# A minibinder against an Anaerolineales anti-sigma factor antagonist

The binder covers a largely helical surface on an anti-sigma factor antagonist from an Anaerolineales bacterium. Exposed leucines, isoleucines and phenylalanines make much of that surface hydrophobic, with arginines, serines and glutamines among them. The structures and effects described here are all computed, and no binding has been measured.

Target sequence: MDIQIKQIDNIIIAHISGELNQKTSPALQERLIPLIQPDCKILLEMSNLSSLSSAGLRILLLLYRQINAGQGQVVLAGLTEMVEDTMSITGFLTFFTAYKTLDEGIAALRHNLIT

Starting binder, 68 residues: PNFYMSDEEFLRFILEFLKKKYGDEVSEVEEEIVEFFKKKSPEEFEKEIDNFELVDIVFKLIKEKRKN

Here is the predicted structure of the unmutated complex.
Amino acid sequence: MDIQIKQIDNIIIAHISGELNQKTSPALQERLIPLIQPDCKILLEMSNLSSLSSAGLRILLLLYRQINAGQGQVVLAGLTEMVEDTMSITGFLTFFTAYKTLDEGIAALRHNLIT
Amino acid sequence: PNFYMSDEEFLRFILEFLKKKYGDEVSEVEEEIVEFFKKKSPEEFEKEIDNFELVDIVFKLIKEKRKN
């Protein structure tokens, strides 16, 4: 698993590639937790994420909880069909806002269009 | 504290999401599922959930209760 962090204005973009599972989830948590600040805006770009396990879902939920506690926002972008199916079947998409493209996610965060 | 979620806490979140998506029937099997997974090691827990067996097990148990 690889994580590339970029920043555009006040938006942190995490490009996540490979597999997110029990082995790789600690690295994601370690990289992203220090970036969480009050009112932060974080976009998880997942177009190169090939698989998502239940351990991965747990880490995404933990990140969401921590970001939301500080009045921040987190959105997803570029879900693959397999990852989207996983999140849909488990009901996670009722909880996370996901955009088809990186640019749509950025625009939503810039304009506070997340409900 | 906020950076930790136990296996049971996570399982209950998933079951709550399933209740919202598929209905309150999931409540009929919730404690059975929780007790089954409580005895698993962290590795066994991940293995059995990773193949979406949890969702399949929940619906199989609901179906069995409805047939009886």
């Amino acid at each position: 698993m690889d994580i590339q962090i970029k920043q555009i204005d006040n938006i942190i973009i995490a490009h996540i590639s490979g597999e997110l599972n029990q082995k790789t989830s600690p690295a994601l948590q370690e990289r992203l937790i220090p970036l969480i600040q009050p009112d932060c805006k974080i976009l998880l770009e997942m177009s190169n994420l090939s698989s998502l396990s239940s351990a991965g879902l747990r880490i995404l939920l933990l990140l969401y909880r921590q970001i939301n506690a500080g009045q921040g926002q987190v959105v997803l972008a570029g879900l693959t069909e397999m990852v989207e199916d996983t999140m849909s079947i488990t009901g996670f998409l009722t909880f996370f806002t996901a955009y088809k493209t990186l640019d749509e996610g950025i625009a939503a965060l810039r304009h506070n269009l997340i409900t | 504290p906020n950076f930790y979620m136990s296996d049971e806490e996570f399982l209950r979140f998933i079951l709550e999401f399933l209740k919202k998506k598929y209905g309150d029937e999931v409540s009929e099997v919730e404690e059975e599922i929780v007790e089954f997974f409580k005895k698993k090691s962290p590795e066994e827990f991940e293995k059995e959930i990773d193949n979406f067996e949890l969702v399949d097990i929940v619906f199989k148990l609901i179906k069995e209760k409805r047939k009886n």

Each trial edits the current lead, initially the starting binder, and is compared with it.

## Around target Ser54 and Arg58

Trial 1 is E9L/D50G. Binder Glu9 forms a salt bridge with target Arg65, and Asp50 hydrogen-bonds to target Ser54, including its backbone. The variant, set against the current lead, is predicted to be a weaker binder. Its placement is uncertain, but neither new residue can supply those polar side-chain contacts, which may explain the decline.

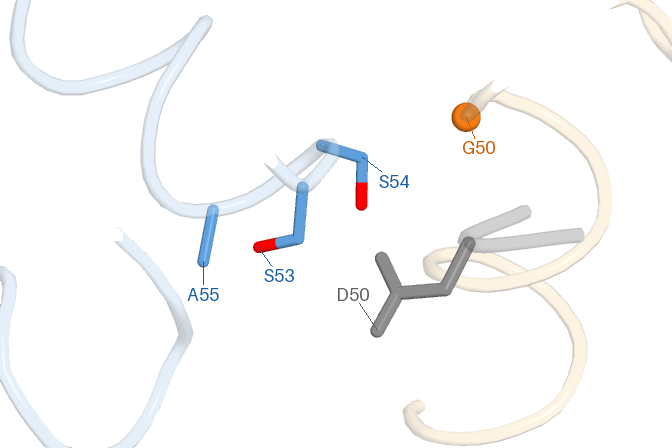
D50G near target Ser53, Ser54 and Ala55, with the old side chain gray, the new one orange and target residues blue. Each close-up shows one of several predicted models, with close polar atoms joined by dashes; the text counts only contacts that most of the models share.

Trial 2, F10W/F52T, replaces binder Phe10, which lies against target Ser54, Leu57 and Arg58, and Phe52, which touches target Thr86. In silico, affinity declines. No reliable binding arrangement emerges, so crowding by tryptophan and lost packing at position 52 are only possibilities.

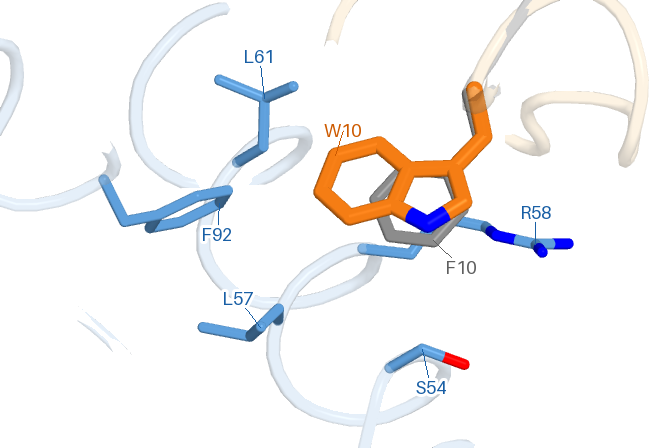
F10W among target Ser54, Leu57, Arg58, Leu61 and Phe92.

Trial 3 is Y22I/E46R. Binder Tyr22 hydrogen-bonds to the backbone of target Ile89, while Glu46 touches target Gln22 and pairs with Arg58. The binder ends up with worse predicted binding and no dependable position on the target. Isoleucine lacks the hydroxyl, and the new arginine could repel target Arg58.

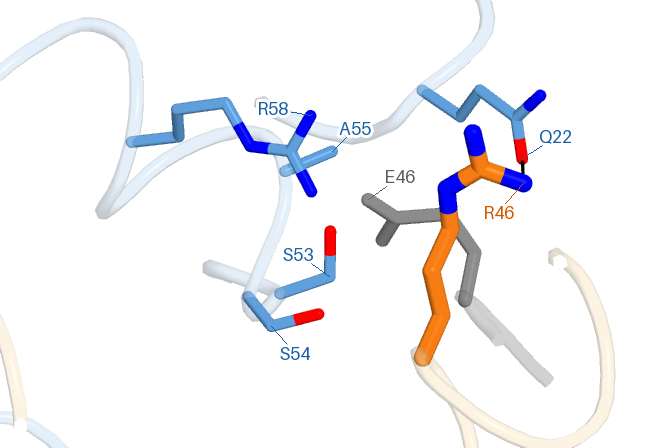
E46R near target Gln22, Ser54 and Arg58.

Trial 4, I14M/E46S, removes that same glutamate and replaces binder Ile14, which grazes target Thr90 and Phe92. The binder is expected to bind more tightly, and both edits are carried forward. Met14 makes similarly faint contacts, and Ser46 only brushes target Ser54. Elsewhere, binder Lys20, Lys21 and Phe52 gain contact with target Thr94, Gly91 and Thr90, respectively, suggesting that a subtle reseating outweighs the lost salt bridge.

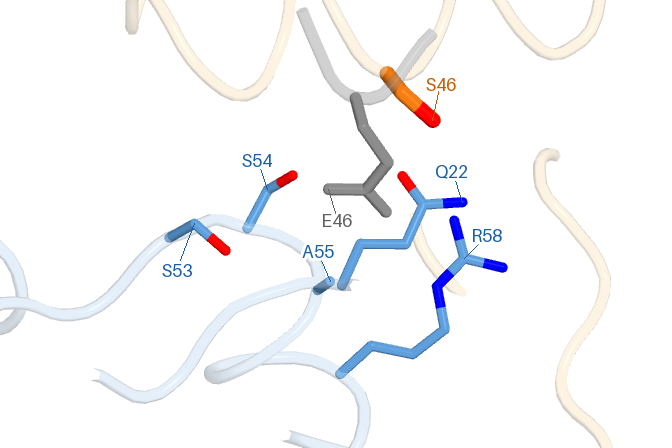
E46S near target Gln22, Ser54 and Arg58.

## The target patch from Thr86 to Phe95

Trial 5, V55P, changes a valine in the binder's fourth helix that lightly touches target Ile89. The change decreases predicted affinity. Pro55 has no persistent target contact, and packing shifts along the first helix, where binder Leu18 loses target Thr90 and Phe17 trades target Leu61 for Thr90. The effect therefore seems indirect.

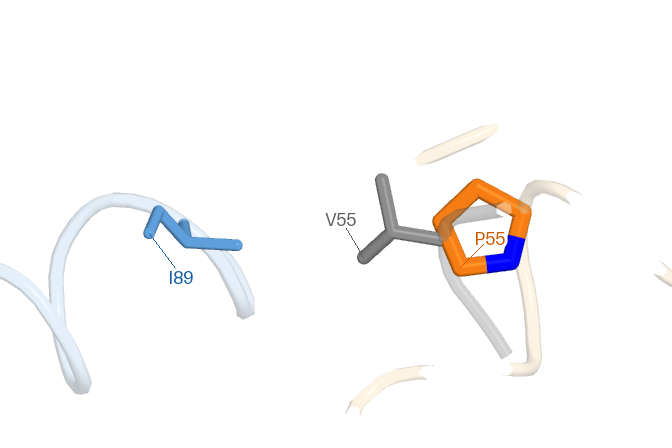
V55P beside target Ile89.

Trial 6 is L18K/K21E. Binder Leu18 rests on target Thr90, and Lys21 hydrogen-bonds to target Ser88 and lies against Gly91. The variant is a weaker binder in the prediction, and its placement is unresolved. It may suffer from a charge at a packing position, the loss of lysine's hydrogen-bond donor, or both.

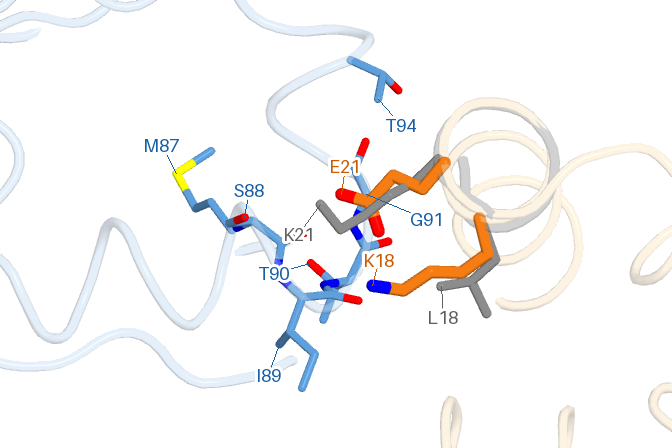
L18K/K21E, overlaid on the earlier design's pose, near target Ser88, Ile89, Thr90 and Gly91.

Trial 7 is Y4Q/F17H. The backbone of binder Tyr4 hydrogen-bonds to target Arg65, and Phe17 covers target Leu61, Gly91, Phe92 and Phe95. Computed affinity falls sharply, leaving no trustworthy pose. Polar histidine probably suits this oily patch poorly, although Y4Q may contribute.

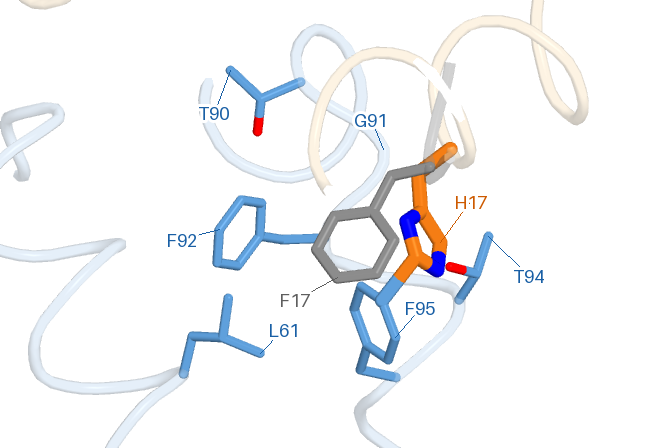
F17H near target Leu61, Gly91, Phe92 and Phe95.

Trial 8, F3M/F52V, removes two binder rings: Phe3, against target Ile33 and Gln66, and Phe52, against target Thr86 and Thr90. Predicted binding ends up far worse, and the binder cannot be placed with confidence. Valine may be too short to replace Phe52, but the edits cannot be separated.

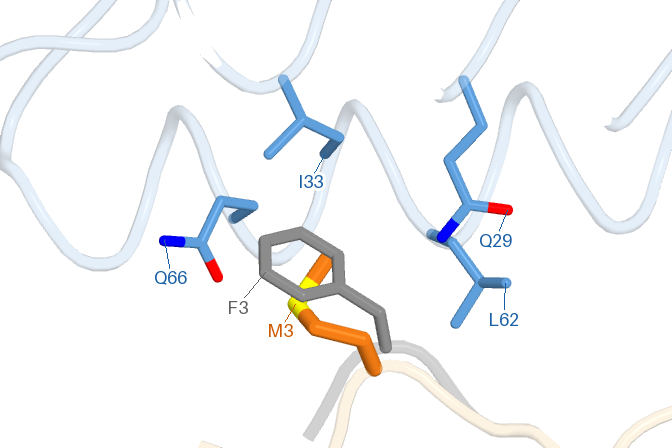
F3M near target Gln29, Ile33, Leu62 and Gln66.

Trial 9, F17M/I49L, replaces binder Phe17 on the target Phe92 and Phe95 patch, and Ile49, which touches target Ser54. Tighter binding is expected, and both edits join the current lead. Met17 keeps target Gly91, Phe92 and Phe95 but releases Leu61, and the Leu49 backbone hydrogen-bonds to target Ser54. Binder Phe10 gains target Leu61, and Phe13 gains Phe92 and Phe95, though binder Lys20 loses Thr94. Flexible methionine may let the neighboring rings settle closer, but either edit could be responsible.

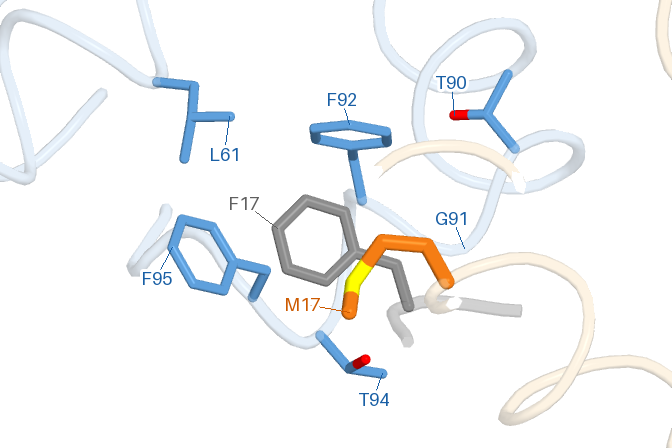
F17M near target Leu61, Gly91, Phe92 and Phe95.

Trial 10 applies V55P to this updated lead, in which binder Val55 still grazes target Ile89. The change leaves predicted affinity about the same and is not kept. Pro55 retains the light contact this time, so tolerance of proline apparently depends on the rest of the design.

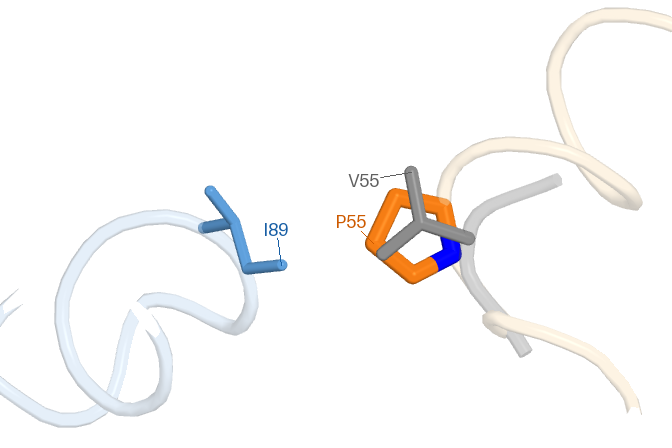
V55P next to target Ile89.

## The binder's N-terminal loop and first helix

Trial 11 is Y4R/F13T. Binder Tyr4 now only skims target Leu62, whereas Phe13 sits against target Leu61, Phe92 and Phe95. The variant is predicted to be a weaker binder. Arg4 skims Leu62 too, but Thr13 reaches only Leu61. Binder Phe3 also loses packing with target Gln29, Leu62 and Leu63, while gaining a backbone hydrogen bond to Gln29. Reduced hydrophobic coverage is the likely cost.

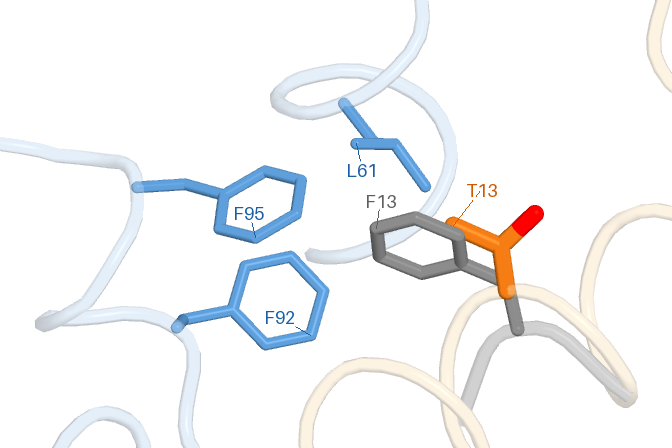
F13T near target Leu61, Phe92 and Phe95.

Trial 12 is M5Q/F10W. Binder Met5 lies across target Leu61, Leu62 and Arg65, with a backbone hydrogen bond to Arg58, and Phe10 contacts target Ser54, Leu57, Arg58 and Leu61. In silico, affinity drops steeply. Trp10 gains a hydrogen bond to Ser54 and exchanges Leu61 for Phe92, but Gln5 merely brushes Arg58, and binder Phe3 loses target Gln29, Ile33 and Leu63. The loop seems to loosen, whether from glutamine's polarity or tryptophan's bulk.

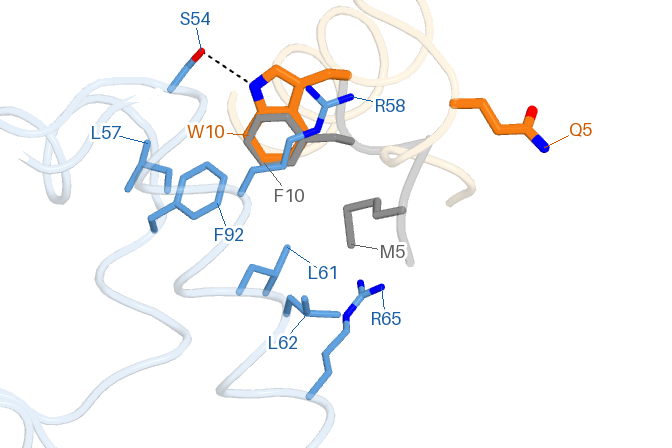
M5Q/F10W near target Ser54, Arg58, Leu61, Leu62 and Arg65.

Trial 13 is N2S/F3L. Binder Asn2 grazes target Gln66, and Phe3 nestles among target Gln29, Ile33, Leu62, Leu63 and Gln66. The binder ends up with similar predicted binding, and neither edit is kept. Ser2 makes only faint contacts, while Leu3 holds Leu62, Leu63 and Gln66, apparently enough of the site.

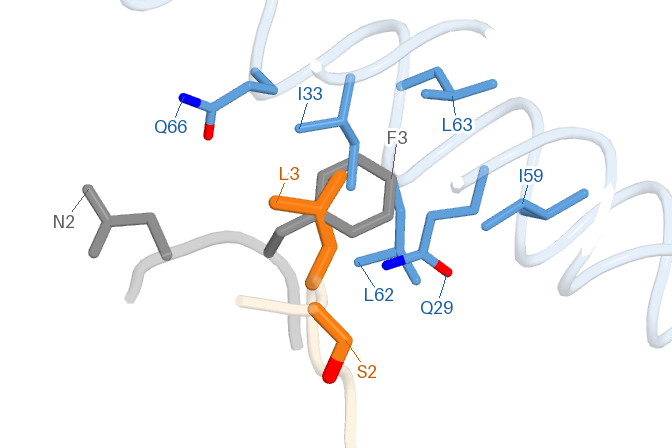
N2S/F3L near target Gln29, Ile33, Leu62, Leu63 and Gln66.

Trial 14, L18A, shortens the binder leucine resting on target Thr90. The binder is expected to bind much less tightly. Ala18 makes no lasting target contact. Although binder Met14 picks up Thr90, Met17 loses target Gly91 and Phe92, and binder Lys21 loses Gly91. Leu18 thus appears to brace its neighbors against the target.

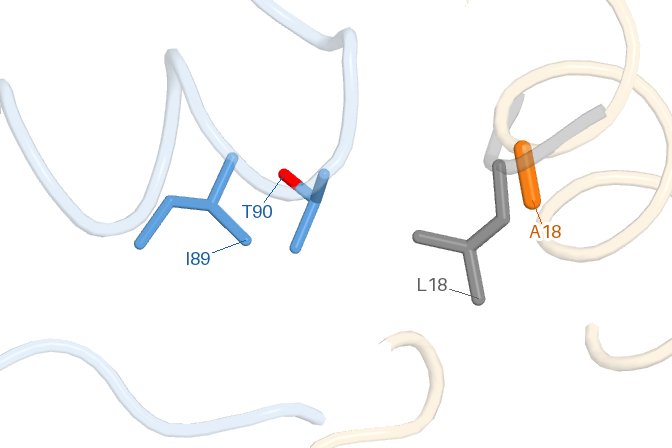
L18A beside target Ile89 and Thr90.

Trial 15 makes F3L alone, in the site between target Ile33 and Gln66. The change has little effect on predicted affinity and is not adopted. Leu3 keeps target Ile33, Leu62, Leu63 and Gln66, losing only Gln29, which suggests that an aromatic ring is optional here.

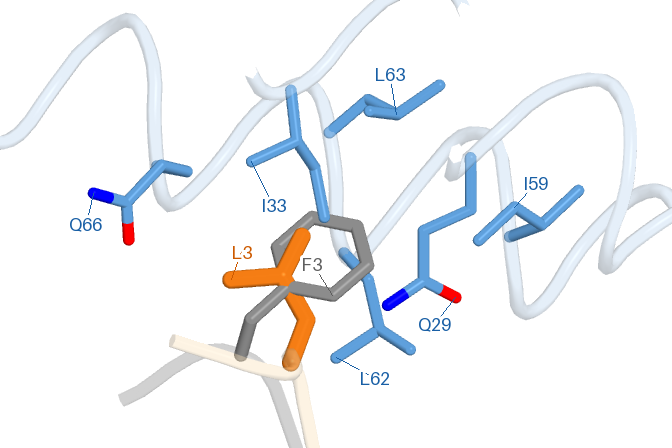
F3L among target Gln29, Ile33, Leu62, Leu63 and Gln66.

Trial 16 is D7N/Y22F. Binder Asp7 forms a salt bridge with target Arg58, and Tyr22 hydrogen-bonds to the target Ile89 backbone. The variant is modelled as a far weaker binder. Asn7 retains a hydrogen bond to Arg58 without the charge pairing, and Phe22, lacking the hydroxyl, only grazes Ile89. Binder Met17 and Lys21 also lose target Phe92 and Gly91, respectively. Either polar anchor, or both, may hold the helix in place.

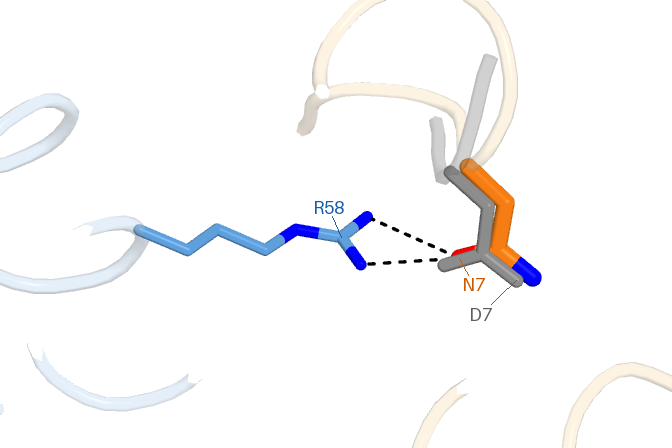
D7N beside target Arg58.

## The binder's third helix

Trial 17, S46D, replaces a binder serine that now hydrogen-bonds to target Gln22. Computed affinity is on par with the current lead, which keeps serine. Asp46 preserves the bond, packs closer to Gln22 and adds a salt bridge to target Arg58. That bridge may add little because binder Asp7 already pairs with this arginine.

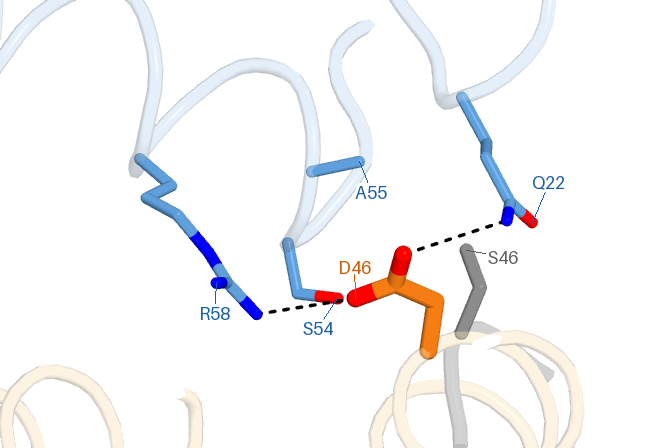
S46D near target Gln22, Ser54 and Arg58.

Trial 18, L49T, changes the binder residue whose backbone hydrogen-bonds to target Ser54. The binder ends up with better predicted binding, and the edit is kept. Thr49 only brushes Ser54, while binder Asn51 gains contact with target Ser53. A smaller, polar side chain may help the adjoining segment settle, but the contacts do not fully explain the gain.

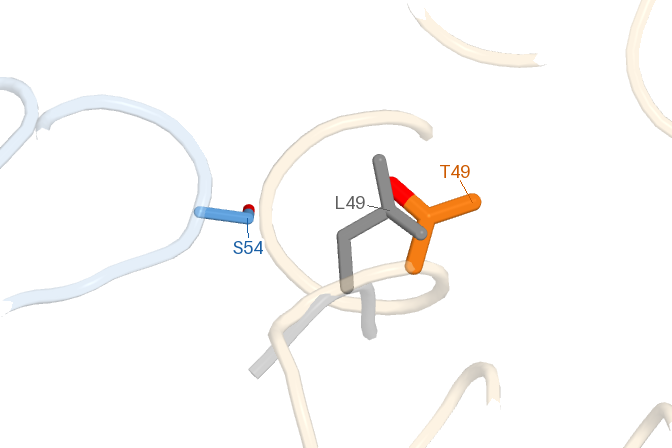
L49T beside target Ser54.

## The resulting interface

The best design carries I14M/F17M/E46S/I49T. It has a confidently modelled interface and is predicted to bind far better than the starting binder.

Its sequence: PNFYMSDEEFLRFMLEMLKKKYGDEVSEVEEEIVEFFKKKSPEEFSKETDNFELVDIVFKLIKEKRKN

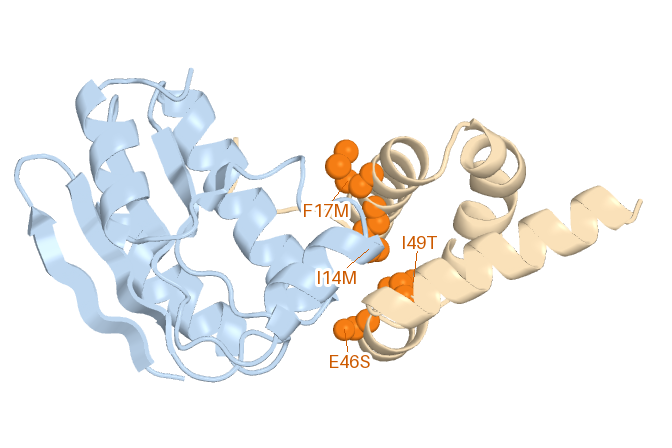
The whole final complex, with the target pale blue, the binder pale orange and side chains that differ from the start as orange spheres.

The predictions favor continuous hydrophobic cover. Binder Phe3 or Leu3, together with Met5, covers the region around target Leu62, and Phe10, Phe13, Met14 and Met17 span target Leu57, Leu61, Phe92 and Phe95. Binder Leu18 needs its bulk against target Thr90, the clearest loss traced to a single edit.

The favored polar anchors are binder Asp7 on target Arg58, Lys21 on Ser88, Tyr22 on the Ile89 backbone, and Asp50 and Asn51 around Ser54. Their individual contributions are not isolated. Small polar residues suit binder positions 46 and 49, and an extra salt bridge from 46 brings no predicted benefit.

The predictions argue against shrinking binder Leu18 and, less certainly because the edits came in pairs, against polar residues at 5, 13 or 17, tryptophan at 10, small residues at 52, arginine at 46 and removal of the polar anchors. Proline at 55 is neutral at best.